Mutating a minibinder against YhbS

The target was YhbS, a predicted bacterial N-acetyltransferase.

Target sequence: MREMRIRPARAADAGAITELVHASSAYQGGYASILDGYEVTGAQVEATVTFLAEDDAGDVVGCYSLVPGDAELDLLFVADAAQGTGLGARLVRHMLERARELGLTSVRVVSHPPAEGFYRRTGAVRVGTVPAKPPKVPYERPELRWNLVADRTGDVFV

Starting binder sequence: GPLFEETPDGRIIFPVRDPAEFRQFLLVELFRLRKAMFEDGTPPTPEDLVAAAAIAYERYRRAVAGRGPLDEEVVFPSREALVEALLRLYTQ

Predicted starting complex, target first:
């Protein structure tokens, strides 16, 4: 599983993405309710900027979904078997390149609480906390943001 | 009020430059609605679906303002037909 290809998702990939999401152990225990009944649809894939990672066998081992109009990373999942390969960080880098090409100046993410450290290591900064919304999300979630504009950090005169 | 038209015989008409352009705006707003409804655990009503279409059309009109005539149409024979089509897009 060393060589993974990132490609655009098509509407027909919605089922595979849904399977990836539900096979993940990341939402076990007290976090599981957020995914009860969750489904990625073909319409959702068409409405967003969604990319897949495939391994050498053609199996889907990762995905992300960027919502450009909201400047939001909506989904990021890596298969359990692909953990520890750097695929998560690679998907974030790919997403941020796409976001810059689309003209976004920042991207926000509402993090699964155990994932906050991962997002921080990729350069996101915590900007807030999303309150619990029981019964589906009975816990608070960190909100983080990547800043993408070099001019904003290096050129205050434009 | 919504910028789309309802005729006396009950048709719903969205004047557009390109139906495919408008369809993309519908998909985005229906995705936003679906995400909100999933988090709240409630299904959309026909009113929710029509409101999402109205927002999509308002945003579409703003995006294409001054960029050519609205020479095409997206037409539904009734409000019920519009709701059915929106629900199909919402669930596909």
């Amino acid at each position: 599983m060393r060589e993974m290809r990132i490609r655009p998702a098509r509407a027909a990939d919605a089922g595979a993405i849904t399977e990836l999401v539900h096979a993940s152990s990341a939402y076990q225990g007290g976090y599981a309710s957020i995914l009860d009944g969750y489904e990625v649809t073909g319409a959702q894939v068409e409405a967003t900027v969604t990319f897949l990672a495939e391994d050498d066998a053609g199996d889907v081992v990762g995905c992300y979904s960027l919502v450009p109009g909201d400047a939001e990373l909506d989904l990021l999942f890596v298969a359990d078997a692909a953990q520890g390969t750097g695929l998560g960080a690679r998907l974030v880098r790919h997403m941020l390149e796409r976001a810059r090409e689309l003209g976004l100046t920042s991207v926000r993410v509402v993090s699964h609480p155990p994932a906050e450290g991962f997002y921080r290591r990729t350069g996101a900064v915590r900007v807030g906390t999303v309150p619990a919304k029981p019964p589906k999300v009975p816990y608070e979630r960190p909100e983080l943001r990547w800043n993408l504009v070099a001019d904003r950090t290096g050129d205050v005169f434009v | 009020g919504p910028l789309f038209e309802e005729t006396p015989d009950g048709r719903i008409i969205f004047p557009v430059r390109d139906p495919a352009e408008f369809r993309q705006f519908l998909l985005v707003e229906l995705f936003r609605l679906r995400k909100a409804m999933f988090e709240d655990g409630t299904p959309p009503t026909p009113e929710d679906l029509v409101a999402a279409a109205a927002i999509a059309y308002e945003r579409y009109r703003r995006a294409v303002a001054g960029r050519g005539p609205l020479d095409e149409e997206v037409v539904f024979p009734s409000r019920e037909a519009l709701v059915e089509a929106l629900l199909r897009l919402y669930t596909q």

All structures and all changes in binding described here came from computation, and none was measured.

Round 1 introduced p.Arg34Lys into the starting binder, which served as the template. Binding to the target was predicted to be severely impaired. Arg34, in the binder's first helix, had donated a hydrogen bond to the backbone of target Glu39, whereas the lysine variant could not be placed reliably on the target. Lysine kept the positive charge but was shorter and lacked the flat guanidinium group, so reach and hydrogen-bond geometry may have mattered more than charge alone.

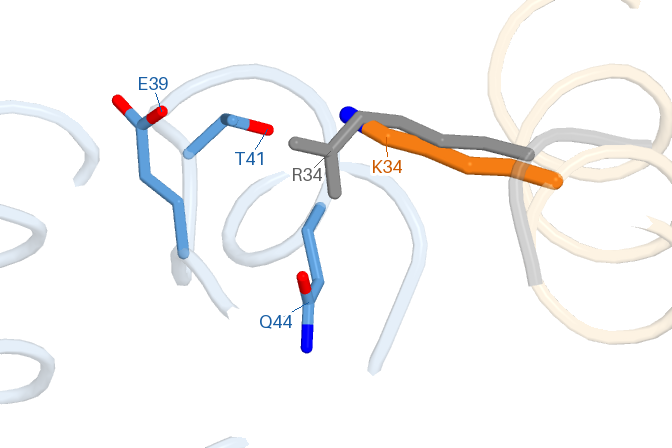
Binder p.Arg34Lys beside target Glu39, Thr41 and Gln44, with the old side chain in gray, the new one in orange and target residues in blue. Only one of the repeated predictions is pictured each time, with dashes for its possible hydrogen bonds; a bond that most other predictions lack is treated as absent in the text.

Round 2 tested p.Arg32Ile, which appeared in the model to weaken binding greatly. Arg32, on the same helix, had formed a salt bridge with target Asp70. With isoleucine there, the binder's position became uncertain. A short, branched hydrocarbon could not pair with a carboxylate, which probably explained the loss.

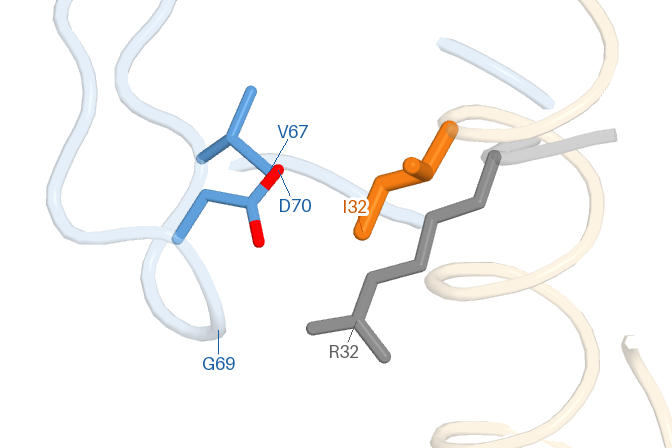
Binder p.Arg32Ile with target Val67, Gly69 and Asp70.

Under p.Arg32Pro, in round 3, the interface was expected to become much weaker. The salt bridge to target Asp70 again lost its binder partner, and no dependable complex emerged. Proline, having no backbone amide hydrogen, might also have disturbed the helix, although the isoleucine result suggested that removing arginine was damaging enough.

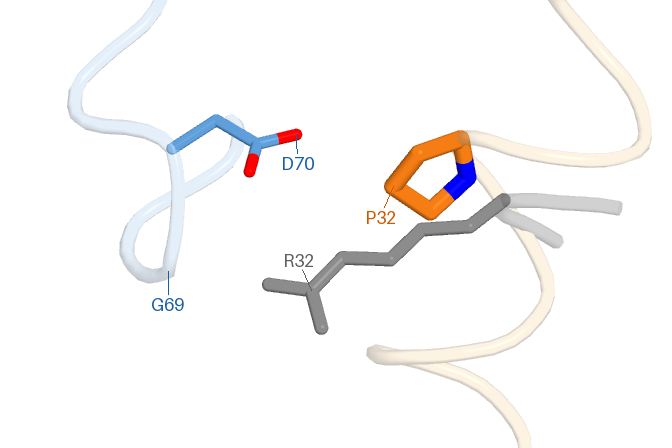
Binder p.Arg32Pro with target Gly69 and Asp70.

Round 4 combined p.Arg32Glu and p.Thr91Gln. Against the template, the pair likely lost by a wide margin on predicted binding. Binder Thr91, in the third helix, had only grazed target Thr41, while glutamate at position 32 put a negative charge where arginine had paired with target Asp70. The variant had no trustworthy placement. Repulsion was plausible and fitted the earlier losses at position 32, but the two mutations' effects could not be separated.

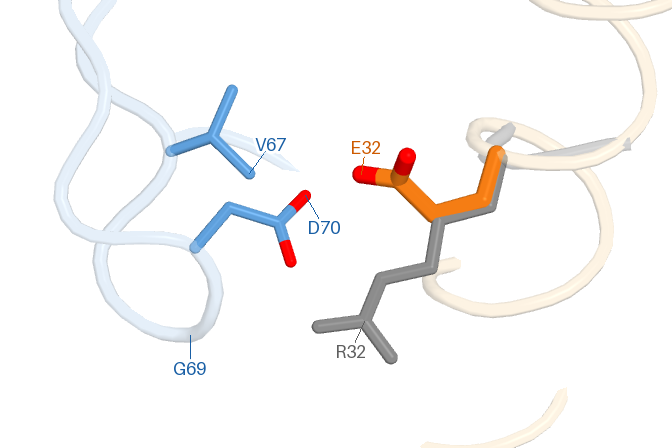
Binder p.Arg32Glu near target Val67, Gly69 and Asp70, with the variant superimposed on the template's pose.

Round 5 paired p.Phe31Leu with p.Phe38Tyr, and computed binding was heavily impaired. Both sites lay in the first helix. Binder Phe31 had rested against target Gln44, Ala47, Thr48 and Val67, and binder Phe38 against target Gly37, Tyr38 and Lys136. Leucine offered less surface than the ring it replaced, and tyrosine added a hydroxyl that needed room and a partner. The model did not settle on an arrangement, leaving it unclear which change was responsible.

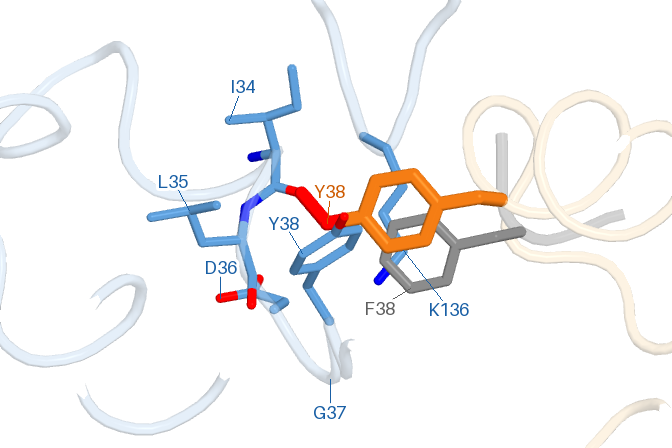
Binder p.Phe38Tyr with target Ile34, Leu35, Asp36, Gly37, Tyr38 and Lys136.

In round 6, p.Phe38Met appeared to reduce predicted binding, though less drastically than the earlier mutations. The phenylalanine's contacts with target Gly37, Tyr38 and Lys136 gave way to an uncertain fit. Methionine was hydrophobic too, but flexible, which suggested that this patch preferred the rigid, flat face of a ring.

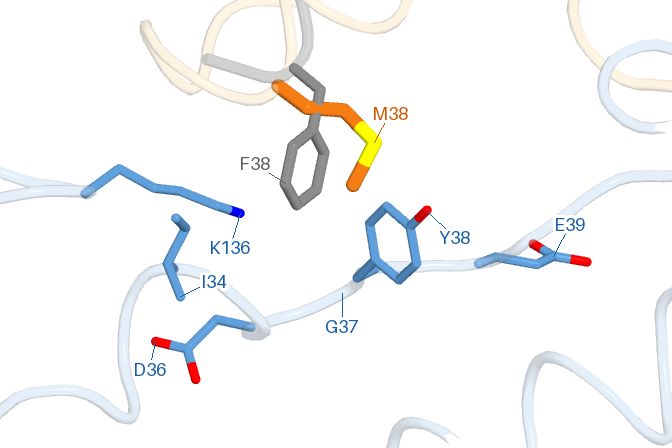
Binder p.Phe38Met with target Ile34, Asp36, Gly37, Tyr38, Glu39 and Lys136.

Under p.Phe31Gln, in round 7, the modelled interface became far weaker. A polar amide replaced the ring that had covered target Gln44, Ala47, Thr48 and Val67, and the binder could no longer be positioned with confidence. This single change pointed to a need for bulky, nonpolar surface at position 31. The starting design remained the template.

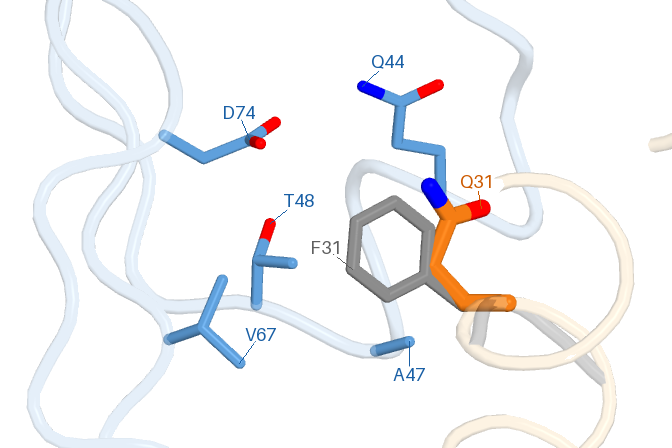
Binder p.Phe31Gln near target Gln44, Ala47, Thr48, Val67 and Asp74, with the variant superimposed on the template's pose.

Round 8 tested p.Glu39Tyr, which likely beat the template on predicted binding. Binder Glu39, in the first helix, had made a salt bridge with target Lys133. Tyrosine instead lay against that lysine and target Val137, and binder Leu27 gained contact with target Ala47. An exposed salt bridge often contributes little, because water competes for both charges, so covering valine and the lysine's hydrocarbon stem may have been worth more. The mutation was carried into the new template.

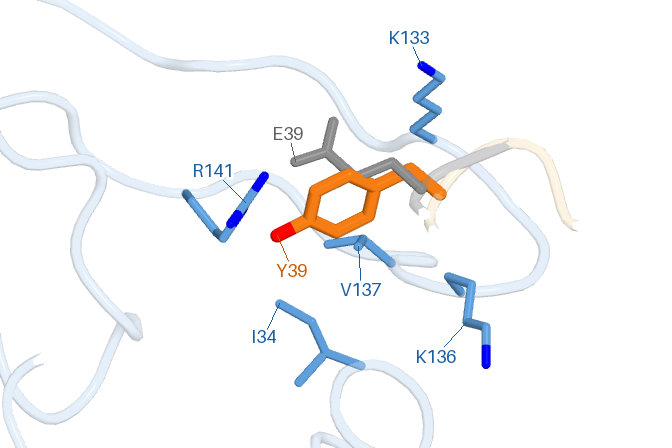
Binder p.Glu39Tyr with target Ile34, Lys133, Lys136, Val137 and Arg141.

Round 9 brought together p.Gln24Glu and p.Gln92Met. Binding was predicted to be sharply impaired. Binder Gln24, in the first helix, had hydrogen-bonded to the backbone of target Glu46, but glutamate made no lasting contact. At the binder's C-terminus, Gln92 had only brushed target Thr41, Gly42 and Ala43 in this template, and methionine settled against Ala43. Glutamate could not donate a hydrogen bond as the amide could, and it brought like charges together, making it the likelier culprit, though it was not tested alone.

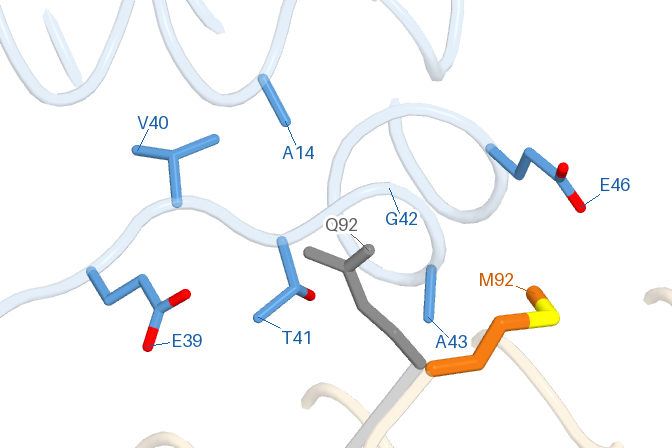
Binder p.Gln92Met with target Glu39, Thr41, Gly42, Ala43 and Glu46 among the residues drawn.

In round 10, p.Arg23Met appeared to cut computed binding substantially. Arg23, in the binder's first helix, had formed a salt bridge with target Glu46, whereas methionine did not engage the target consistently. The side chain was still long but no longer charged, so the lost attraction was the probable cause.

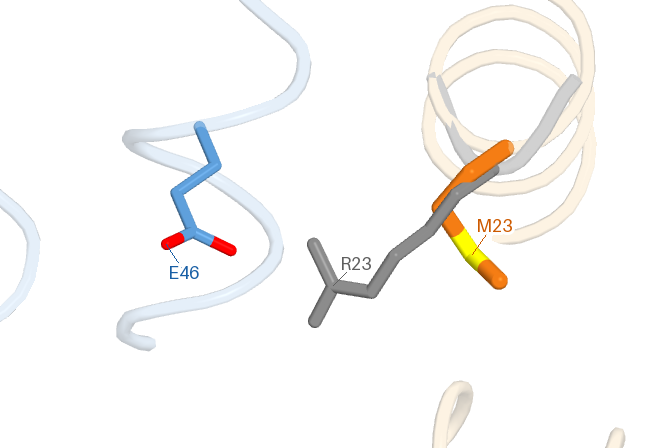
Binder p.Arg23Met with target Glu46.

Under p.Arg34Gly, in round 11, the interface was predicted to become much weaker. Glycine had no side chain to reach the backbone of target Glu39, and the complex was poorly defined. Its flexibility might also have loosened the helix. Since lysine had fared badly too, the common explanation seemed to be the loss of arginine's particular hydrogen bonding.

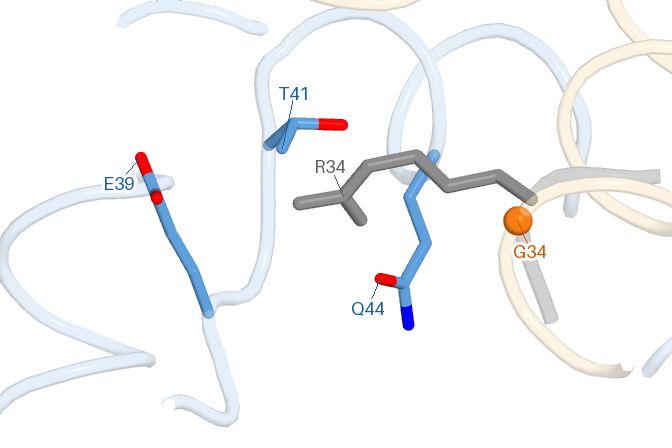
Binder p.Arg34Gly with target Glu39, Thr41 and Gln44.

Round 12 combined p.Lys35Arg and p.Phe38Tyr, which likely came out ahead of the template on predicted binding. Binder Lys35, in the first helix, had formed salt bridges with target Glu72 and Asp74. Arginine kept these, lay against Asp74 and also reached target Asp70, its broad guanidinium group seemingly well suited to the acidic cluster. Binder Tyr38 kept the ring's contacts with target Tyr38 and Lys136, no longer rested on Gly37, and added hydrogen bonds to the backbone of target Ile34 and Asp36.

Neither mutation could be given sole credit, and both entered the template. The result also hinted that p.Phe31Leu had been the trouble in round 5, although the surrounding sequence now differed.

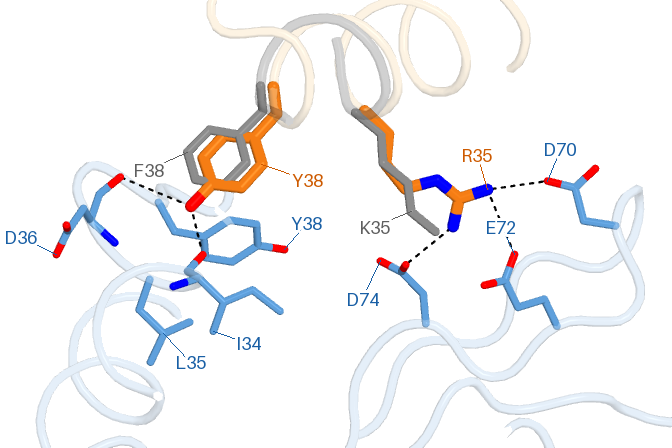
Binder p.Lys35Arg and p.Phe38Tyr with target Ile34, Leu35, Asp36, Tyr38, Asp70, Glu72 and Asp74.

Round 13 introduced p.Thr42Ser, under which predicted binding was essentially preserved. Binder position 42 lay in a loop after the first helix, and neither threonine nor serine held any persistent contact with the target. Removing a methyl group there apparently mattered little, and the template kept its threonine.

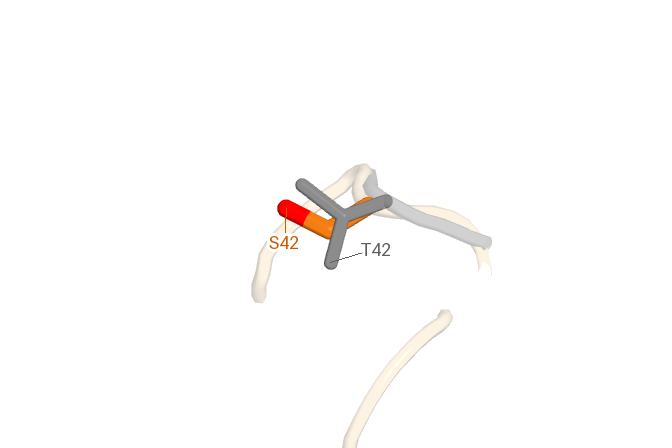
Binder p.Thr42Ser, with no target residue near enough to be drawn.

In round 14, p.Gln24Glu together with p.Leu27Ile appeared to impair modelled binding severely. Binder Gln24 had bonded to the backbone of target Glu46, and binder Leu27, a helical turn away, had covered target Ala43 and Ala47. The variant gave no reliable complex. Isoleucine, which branches closer to the backbone, might have fitted the alanines less well, but the glutamate had already featured in one large loss and could have accounted for this one.

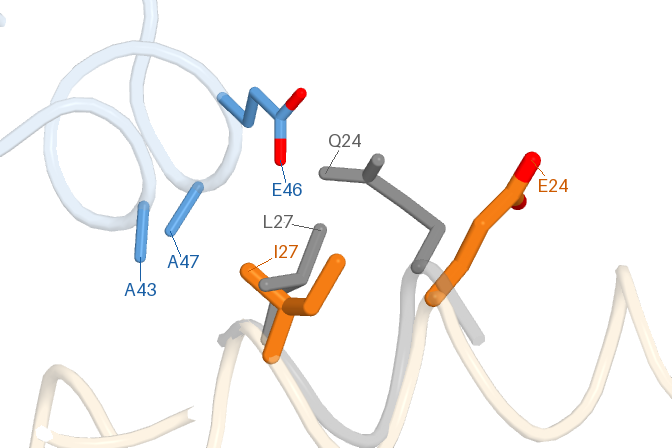
Binder p.Gln24Glu and p.Leu27Ile with target Ala43, Glu46 and Ala47.

Under p.Asp40Glu, in round 15, the interface was expected to become stronger. Binder Asp40, at the end of the first helix, had formed a salt bridge with target Lys133 in the template, yet the longer glutamate kept no regular contact with the target. The contacts therefore did not explain the gain. Glutamate's greater preference for helices was one possible reason. The mutation was carried forward.

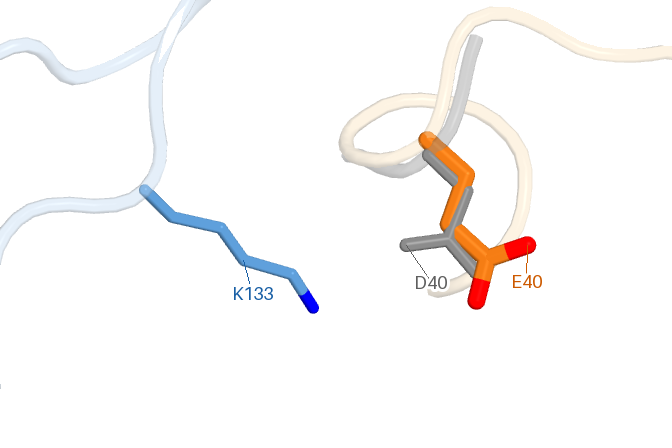
Binder p.Asp40Glu with target Lys133.

Round 16 paired p.Gln24Glu with p.Phe31Leu, and the variant likely fell far behind the template on predicted binding. It gave up both the amide that had bonded to the backbone of target Glu46 and the ring that had lain over target Gln44, Ala47, Thr48 and Val67. How it would sit on the target was unresolved. Each mutation had appeared in losing pairs before, so either or both could have been harmful.

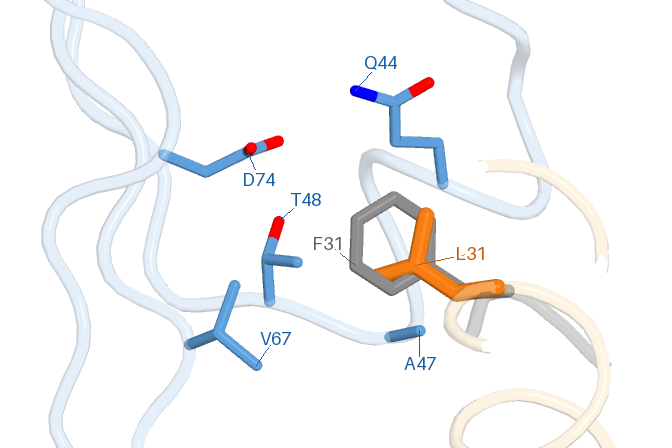
Binder p.Phe31Leu with target Gln44, Ala47, Thr48, Val67 and Asp74.

Round 17 tested p.Gln24Met with p.Val28Phe. Computed binding was greatly impaired. Binder Met24 made only glancing contact with target Glu46 in place of the hydrogen bond. Binder Val28, also in the first helix, had sat against target Ala47, whereas phenylalanine reached target Val67 and Gly69. Elsewhere, binder Leu27 lost contact with target Ala47, and binder Tyr39 with target Ile34. The larger ring may have nudged the helix out of position, but its effect could not be separated from that of the missing hydrogen bond.

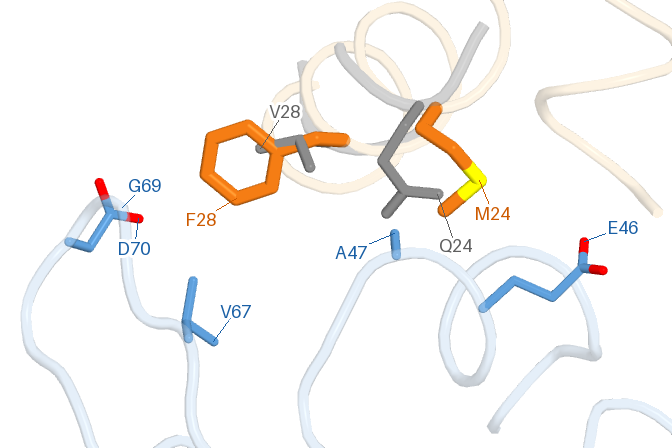
Binder p.Gln24Met and p.Val28Phe with target Glu46, Ala47, Val67, Gly69 and Asp70.

The best design overall was the template from round 15, carrying p.Lys35Arg, p.Phe38Tyr, p.Glu39Tyr and p.Asp40Glu. It was predicted to bind far better than the starting design, and its interface was modelled with confidence.

Final binder sequence: GPLFEETPDGRIIFPVRDPAEFRQFLLVELFRLRRAMYYEGTPPTPEDLVAAAAIAYERYRRAVAGRGPLDEEVVFPSREALVEALLRLYTQ

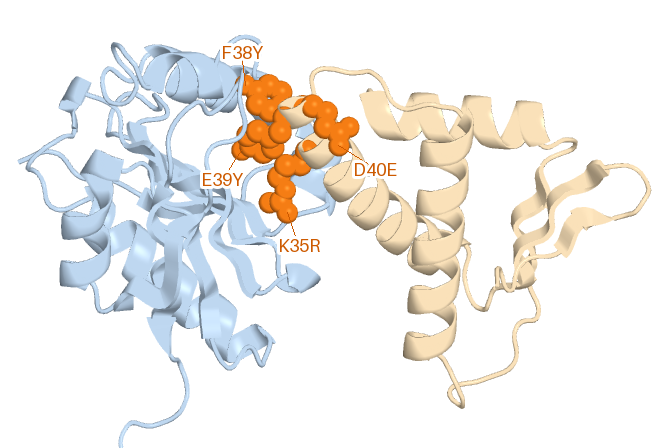
The final complex, with the target in pale blue, the binder in pale orange and side chains that differ from the start as orange spheres.

Against YhbS, the predictions favored a binder whose first helix carried most of the interface, combining arginines with aromatic rings. Binder Arg32 and Arg35 served the acidic cluster of target Asp70, Glu72 and Asp74, with Arg32 also bonding to the backbone of target Gly69. Binder Arg34 supplied a hydrogen bond to the backbone of target Glu39. Binder Arg23 also seemed worth keeping, although its salt bridge to target Glu46 was not among the final contacts.

The favored rings were binder Phe31 over target Gln44, Ala47, Thr48 and Val67, binder Tyr38 with its hydroxyl available to the backbone of target Ile34 and Asp36, and binder Tyr39 against target Ile34 and Val137. Around target Ala43, Glu46 and Ala47, the predictions favored keeping the binder's Gln24 as a hydrogen-bond donor and Leu27 and Val28 as modestly sized nonpolar side chains, though these positions were only ever changed in pairs. Binder Gln92 added backbone hydrogen bonds to target Gly42 and Ala43, and glutamate was preferred to aspartate at position 40 without a lasting contact.

The predictions disfavored replacing the arginines at binder positions 23, 32 and 34, even with lysine at 34, and giving up the rings at 31 and 38. Less certainly, they argued against acidic side chains facing target Glu46 or Asp70, and against extra bulk at binder position 28.